How does a binder grip a helical surface where greasy side chains lie among lysines and arginines? It has to cover the nonpolar parts while leaving the charges with either water or suitable partners. That is the problem posed to a nanobody by this site on a DUF2513 domain-containing protein from Alphaproteobacteria.

Target: MKNDVELTKTILRKIRDRADTSPKELQIEGFDPELVARHVERLHDDGLIVGTRFRTYDSPADRVLVRDLTTDGHLFLNAIETGDVWARIKAALSPSEIGSISLRELGDIARELASKAIKKKMGLD

Starting nanobody: EVQLVESGGGLVQAGESLRLSCAASGSDLSDGLWGWYRQPPGKQREGVAAILNPALIEYAESVKGRFAISKANAKNTVYLQMNSLRPEDTAVYYCKVAHRGVDYWGQGTQVTVSS

Backbone model:
């Protein structure tokens, strides 16, 4: 379950840091390609990345030729990179809960926690 | 060497507007948490506004609806638009950036609101 959380962040960072938006399949060193494909498909379905879906018989997940982050993808990544927000999500939700809610819903939770963290850190509460 | 330089302070009359700027140099801090604080005469420093990105903006209740924080990433600069100013807004205003575990502070700029 640690891999789902850290892998999602790693995927979004790699897409953000790309030099161009050429559609291509994403590979992450040290991770099972099937696991990466599953996470990328979830990110695409939840509107966090821009890409073209295609089917392969070799995989339980559809594959995605990734181009870029959407606006929501950028916002999600920024929220989970704020302070200890990702650690707080992991403390509040079990691994199965994180895996079962949509990434849009998880992004809403992350933004709420980021807002609370900002208020507390900056003395605005 | 990172430096934050505030500008735009001054003396204004109640009900007027003022725009503060804070420009960072020495490093790209555009992905940091930027904020404005103020220290009224004889009081402790208090938070005013903070921005991480356009979707994550927070204000102190006392300034909500009157002040607007914004950020120009290309200029490595944050702004505080201060409308409908009141004498109680009189303070030294400080810029702060929290970036990768390090807090950077500006020198402060005086804002004085006369009745």
């Amino acid at each position: 379950m640690k891999n789902d959380v850290e892998l999602t962040k790693t995927i979004l960072r790699k897409i953000r840091d790309r030099a161009d938006t050429s559609p291509k399949e994403l590979q992450i060193e040290g991770f099972d390609p099937e696991l990466v494909a599953r996470h990328v498909e979830r990110l695409h379905d939840d509107g966090l990345i821009v890409g073209t879906r295609f089917r392969t018989y070799d995989s339980p997940a559809d594959r995605v030729l990734v181009r870029d982050l959407t606006t929501d993808g950028h916002l999600f990544l920024n929220a989970i990179e704020t302070g200890d927000v990702w650690a707080r999500i992991k403390a509040a939700l079990s691994p199965s809960e994180i895996g079962s809610i949509s990434l849009r819903e998880l992004g809403d939770i992350a933004r709420e926690l980021a807002s609370k963290a900002i208020k507390k850190k900056m003395g605005l509460d | 060497e990172v430096q934050l330089v505030e500008s735009g302070g001054g003396l204004v009359q109640a009900g007027e507007s003022l725009r503060l700027s804070c420009a960072a140099s020495g490093s790209d801090l555009s992905d940091g948490l930027w904020g404005w604080y103020r220290q009224p005469p004889g009081k402790q420093r208090e938070g005013v506004a903070a921005i991480l990105n356009p979707a994550l903006i927070e204000y102190a209740e006392s300034v909500k609806g009157r002040f607007a924080i914004s950020k120009a990433n290309a200029k490595n600069t944050v702004y505080l638009q201060m409308n409908s100013l009141r004498p109680e807004d009189t303070a030294v205003y400080y810029c702060k950036v929290a970036h990768r575990g390090v807090d950077y502070w500006g020198q402060g700029t005086q804002v004085t609101v006369s009745s």

Every structure and change in binding here is computed, not measured. Numbering is sequential along each chain, rather than by an antibody scheme. Mutated residues always belong to the binder, and the starting nanobody is the first lead.

Problem: Ala50 and Ala55 in CDR2 rest against target Met122 and Leu75, respectively. Which is predicted to bind more tightly, the current lead or a design with both changed to Phe?

Solution: The current lead. The variant cannot be placed reliably on the target, perhaps because at least one ring needs more room than a methyl group leaves.

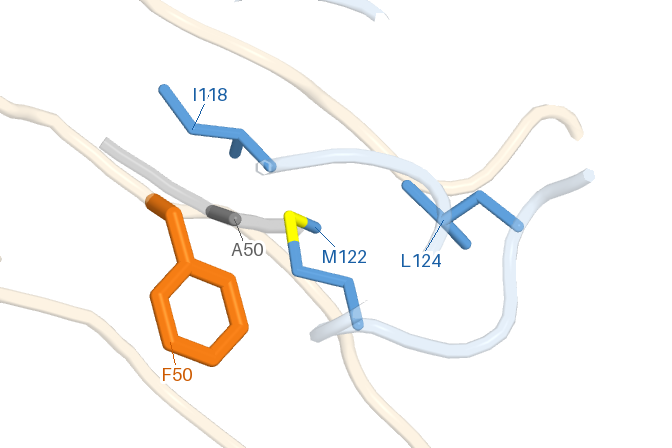
Ala50 to Phe near target Ile118, Met122 and Leu124, with the old side chain gray, the new one orange and target residues blue. Each close-up shows one of several predicted models, with close polar atoms joined by dashes; the text follows the consensus of the predictions, so the two can differ.

Problem: Binder Leu33 touches target Ile118, Lys121 and Met122; Leu52 touches Thr82 and Ile118; Leu56 touches Arg111 and Ala114. Would Leu33 to Ala, Leu52 to Phe and Leu56 to Tyr make binding weaker or stronger?

Solution: Weaker, by prediction, with no convincing complex. Trimming one leucine may cost nonpolar contact, while enlarging the others may crowd the interface.

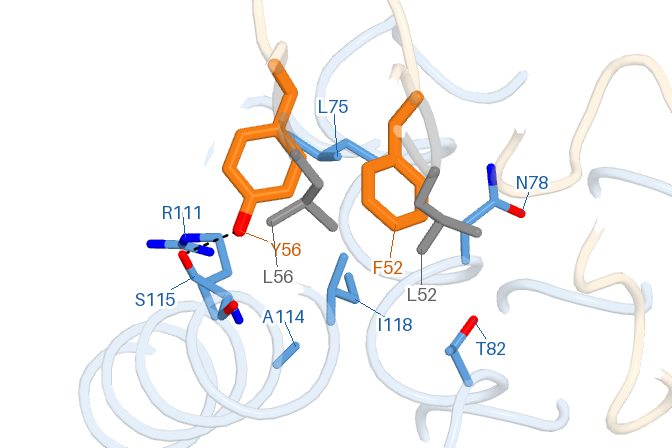
Leu56 to Tyr and Leu52 to Phe near target Thr82, Arg111, Ala114 and Ile118.

Problem: Binder Leu56 lies against target Arg111 and Ala114, and binder Lys96 against Met122, near Lys121. With Leu56 to Lys and Lys96 to Arg, does the design hold on as well?

Solution: No, it is predicted to hold less well, and its position is uncertain. Lys56 would add positive charge beside Arg111, while Arg96 would preserve the repulsion from Lys121.

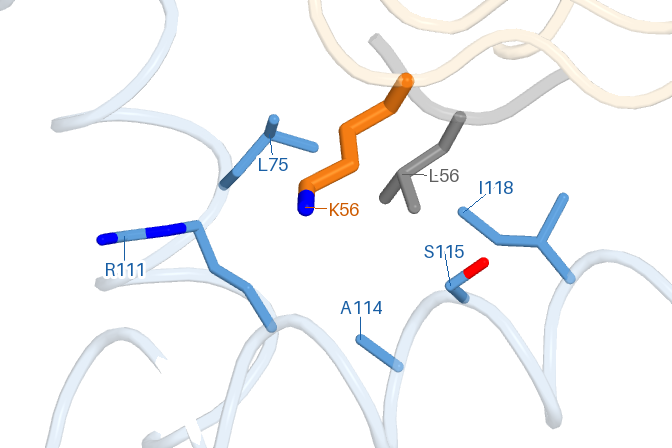
Leu56 to Lys near target Arg111, Ala114 and Ser115.

Problem: Binder Leu33 and Ala50 both contact target Met122, which Gly35 only grazes. Do Leu33 to His, Gly35 to Asp and Ala50 to Gly reduce binding?

Solution: Yes, predicted binding falls. No dependable structure emerges, but more polarity and less carbon would plausibly make a poorer home for methionine.

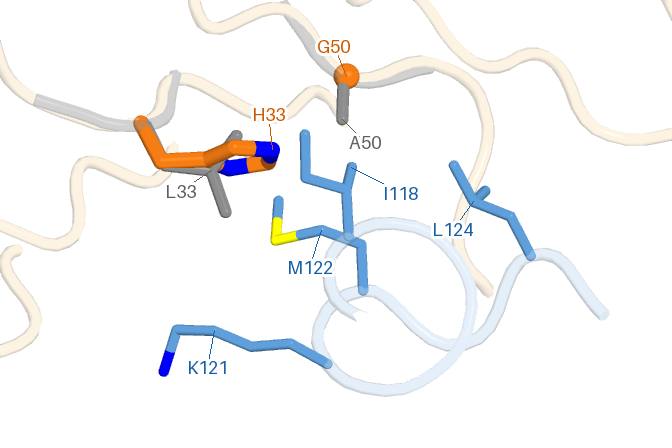
Leu33 to His and Ala50 to Gly, laid onto the earlier pose, near target Ile118, Lys121 and Met122.

Problem: Binder Ala50 meets target Met122, and Asn53 brushes Leu75 and Asn78. If Ala50 to Gly and Asn53 to Leu were the only differences, would binding stay the same?

Solution: No, it is expected to decrease, with the contacts unresolved. Glycine removes a methyl group and may loosen the backbone, though Leu53 could also be responsible.

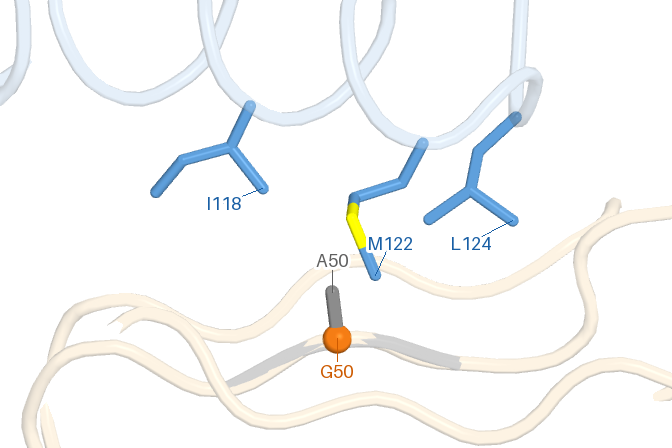
Ala50 to Gly, laid onto the earlier pose, near target Ile118, Met122 and Leu124.

Problem: Binder Gly32 has no steady partner, Asn53 skims target Leu75 and Asn78, and Ala98 hardly reaches Lys121. Which binds more tightly, the current lead or a design with Gly32 to Ala, Asn53 to Asp and Ala98 to Trp?

Solution: The new design, by prediction, so it becomes the lead. Trp98 lies against Lys121 and Met122, while Asp53 touches Leu75 and hydrogen-bonds to Asn78. Ala32 stays unengaged, and the hydrogen bond from binder Tyr37 moves from the backbone of Met122 to that of Lys121. The broad ring and the new polar contact may both help.

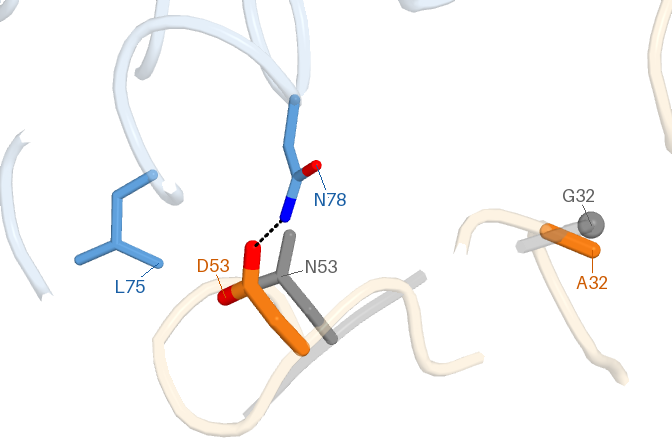
Asn53 to Asp and Gly32 to Ala, with target Leu75 and Asn78.

Problem: Binder Ala50 and Trp98 flank target Met122, and Leu56 now touches Ser115. Would Ala50 to Trp, Leu56 to Val and Trp98 to Asp weaken binding or strengthen it?

Solution: They are predicted to weaken it greatly, leaving no credible complex. Asp98 probably uncovers nonpolar surface, and Trp50 may be too large to substitute for the lost ring.

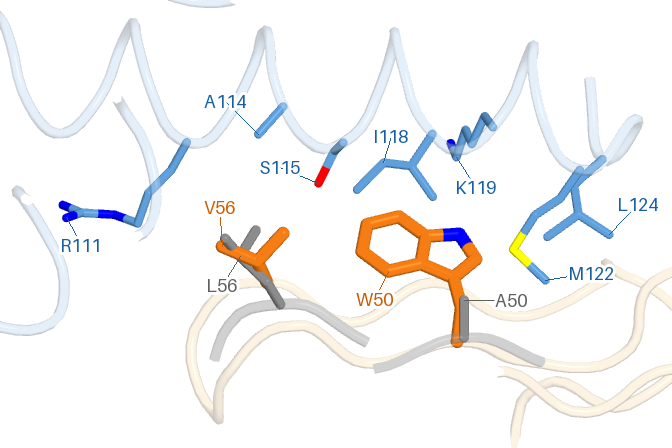
Leu56 to Val and Ala50 to Trp near target Ser115, Ile118 and Met122.

Problem: Binder Tyr59 grazes target Leu124, and Gly101 makes no lasting contact. After Tyr59 to Leu and Gly101 to Glu, does the design hold on as well?

Solution: Yes, even better in the prediction, and both mutations are kept. Leu59 still only grazes Leu124 and Glu101 has no steady partner, so the contacts do not explain the gain.

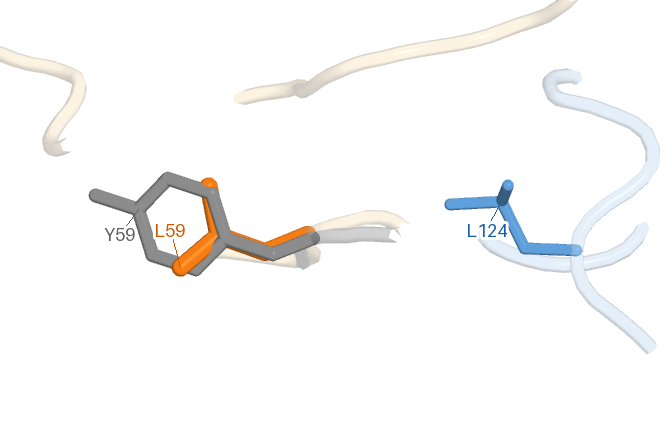
Tyr59 to Leu beside target Leu124.

Problem: Binder Asp31 lightly touches target Arg16, while Asp103 currently has no stable contact. Do Asp31 to Tyr and Asp103 to Glu reduce binding?

Solution: Yes, computed binding drops. Tyr31 meets target His74 and its backbone hydrogen-bonds to Asn78, while Glu103 stays unpaired. The added contacts leave the loss unexplained.

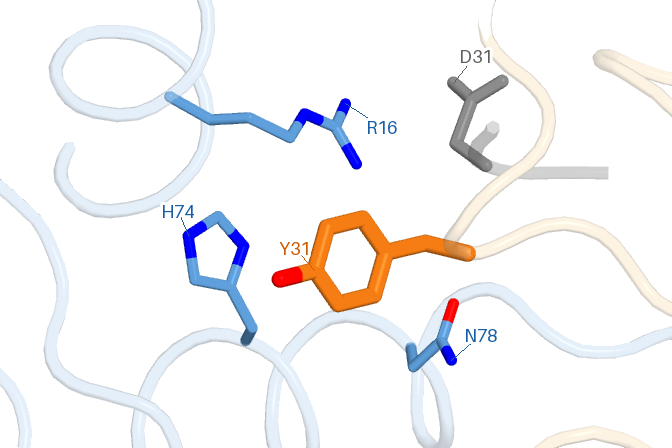
Asp31 to Tyr near target Arg16, His74 and Asn78.

Problem: Binder Leu33 contacts target Ile118 and Lys121, Leu56 contacts Arg111 and Ser115, and Glu58 hydrogen-bonds to Ser115. Would binding be unchanged by Leu33 to Tyr, Leu56 to Gly and Glu58 to Thr?

Solution: No, it is predicted to decrease. The binder shifts, setting Tyr33 against Ala114 and Ile118, and Thr58 against Lys119 and Leu124. Losing Leu56's packing and Glu58's hydrogen bond may outweigh whatever the ring adds.

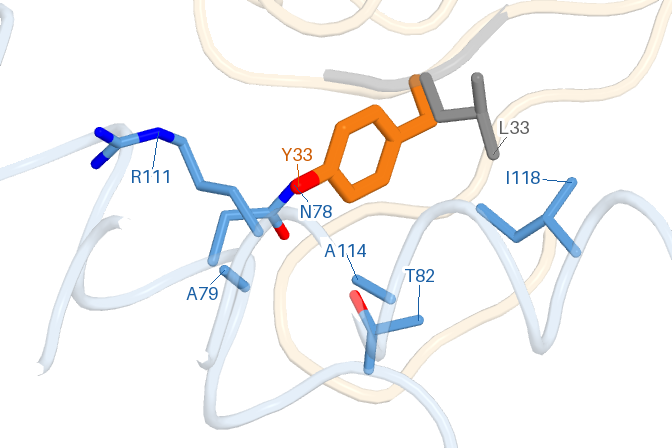
Leu33 to Tyr, with the old binder laid onto the new pose, near target Ala114 and Ile118.

Problem: Binder Asp31 still brushes target Arg16, Leu33 meets Ile118 and Lys121, and Asp103 is unpaired. Which binds more tightly, the current lead or a design combining Asp31 to Tyr, Leu33 to Tyr and Asp103 to Glu?

Solution: The combination is predicted to, and it takes the lead. In a shifted pose, Tyr31 covers target Thr71, His74 and Leu75, with a backbone hydrogen bond to Asn78. Tyr33 spans Thr82, Ala114 and Ile118, and Glu103 forms a salt bridge with Lys121.

Tyr33 is all that separates this design from the losing Tyr31 and Glu103 pair, yet it also appeared in a losing design. Its ring probably favors a new seating whose value depends on the residues around it.

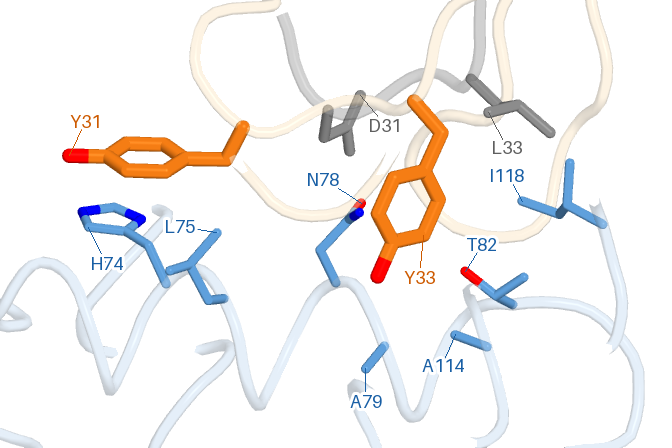
Leu33 to Tyr and Asp31 to Tyr near target His74, Leu75, Asn78, Thr82 and Ile118.

Problem: Binder Ala55 now lacks a steady contact, and Arg100 pairs with target Asp17 while pressing against Arg16. Would Ala55 to Gly and Arg100 to Ser make binding weaker or stronger?

Solution: Stronger, by prediction, and both carry forward. Ser100 hydrogen-bonds to Arg16 and, through its backbone, to target Glu81; Gly55 has no regular partner. Relieving repulsion between the arginines may be worth more than the lost salt bridge.

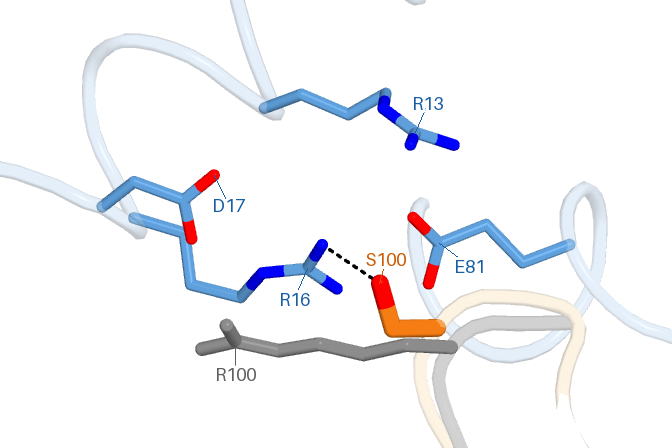
Arg100 to Ser near target Arg16, Asp17 and Glu81.

Problem: Binder Tyr33 nestles among target Ala79, Thr82, Ala114 and Ile118, Leu52 touches Ser115 and Ile118, and Asp53 now pairs with Arg111. Does the design hold as well with Tyr33 to Arg, Leu52 to Ala and Asp53 to Leu?

Solution: No, its predicted hold is far weaker, with no trustworthy placement. The mutations probably strip packing from Ile118 while removing the acid that answers Arg111.

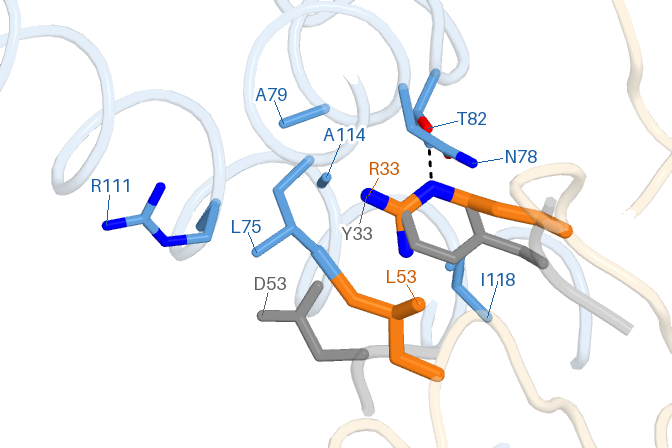
Tyr33 to Arg and Asp53 to Leu near target Thr82, Arg111 and Ile118.

Problem: Binder Leu52 rests on target Ser115 and Ile118, Glu101 now forms salt bridges with Lys9 and Arg13, and Glu103 pairs with Lys121. Do Leu52 to Tyr, Glu101 to Lys and Glu103 to Leu reduce binding?

Solution: Yes, the predicted loss is large, and no clear arrangement emerges. Neither replacement for the glutamates can pair with a base, and Lys101 would face like charges. Tyr52 may add crowding.

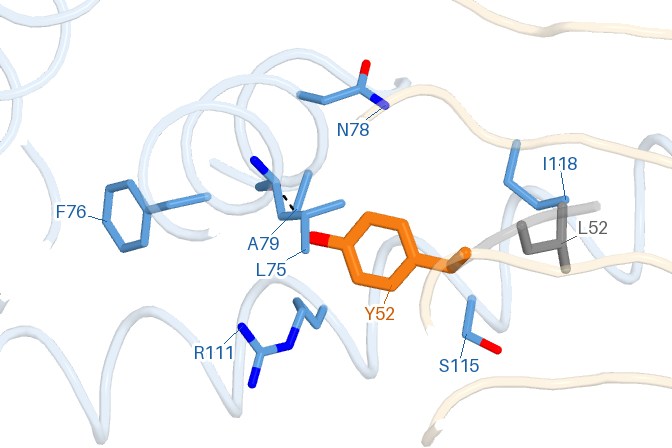
Leu52 to Tyr near target Arg111, Ser115 and Ile118.

Problem: Binder Leu59 skims target Leu124, and Ser100 hydrogen-bonds to Arg16 and Glu81. If the reversions Leu59 to Tyr and Ser100 to Arg were the only differences, would binding stay the same?

Solution: No, modelled binding decreases. Tyr59 remains peripheral, while Arg100 again presses its charge against Arg16 in place of serine's hydrogen bonds. This supports the repulsion explanation, although neither reversion is tested alone.

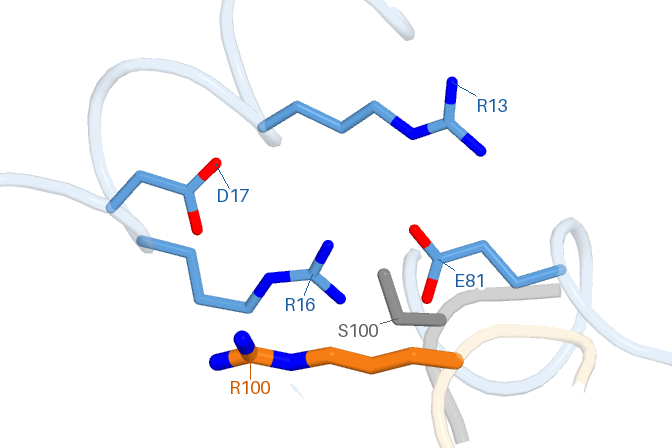
Ser100 to Arg near target Arg16, Asp17 and Glu81.

Problem: Binder Glu101 pairs with target Lys9 and Arg13, and Glu103 with Lys121. Which binds more tightly, the current lead or a design with Glu101 to Tyr and Glu103 to Gln?

Solution: The current lead, by a wide predicted margin. Tyr101 hydrogen-bonds to Lys9 and touches target Glu81, but Gln103 loses steady contact. Neutral polar groups appear to be poor substitutes for this pair of acids.

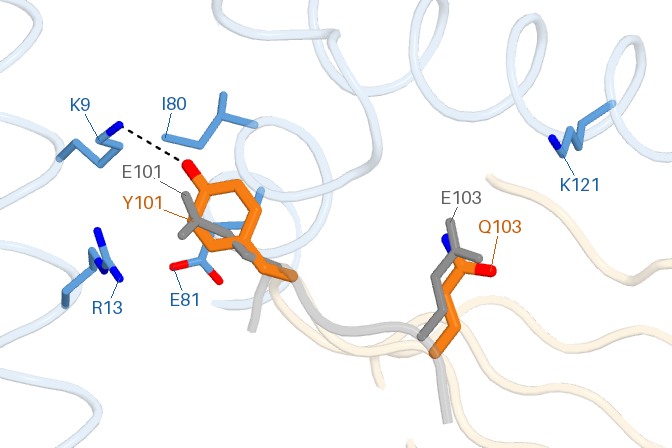
Glu101 to Tyr and Glu103 to Gln near target Lys9, Arg13, Glu81 and Lys121.

The best design overall is the lead reached with Ala55 to Gly and Arg100 to Ser, and it is predicted to bind far better than the start. It also carries Tyr31, Ala32, Tyr33, Asp53, Leu59, Trp98, Glu101 and Glu103, and its modelled interface is a confident one.

Final nanobody: EVQLVESGGGLVQAGESLRLSCAASGSDLSYAYWGWYRQPPGKQREGVAAILDPGLIELAESVKGRFAISKANAKNTVYLQMNSLRPEDTAVYYCKVWHSEVEYWGQGTQVTVSS

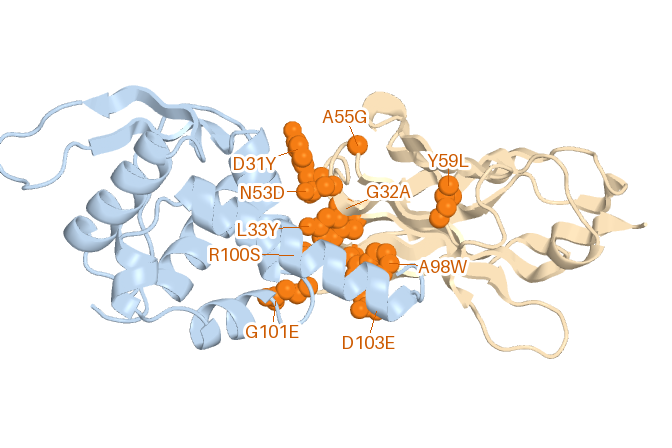
The final complex, with the target pale blue, the binder pale orange and side chains that differ from the start as orange spheres.

The predictions favor aromatic cover for this target's exposed helices: binder Tyr31 over Thr71, His74 and Leu75, Tyr33 between Ala79 and Ile118, and Trp98 over Ile118 and Met122. Binder Leu52 adds packing on Ile118, while Tyr37 and the small Ala50 meet Met122.

Around that core, they favor acids facing the target's bases: binder Asp53 with Arg111, Glu58 with Lys119, Glu101 with Lys9 and Arg13, and Glu103 with Lys121. A small, neutral hydrogen-bonding residue suits position 100, beside target Arg16.

They disfavor added positive charge, loss of the CDR3 glutamates, and resizing Ala50 or Leu52. These preferences all come from grouped mutations, and as Tyr33 shows, a side chain that appears in a losing combination can still help in another.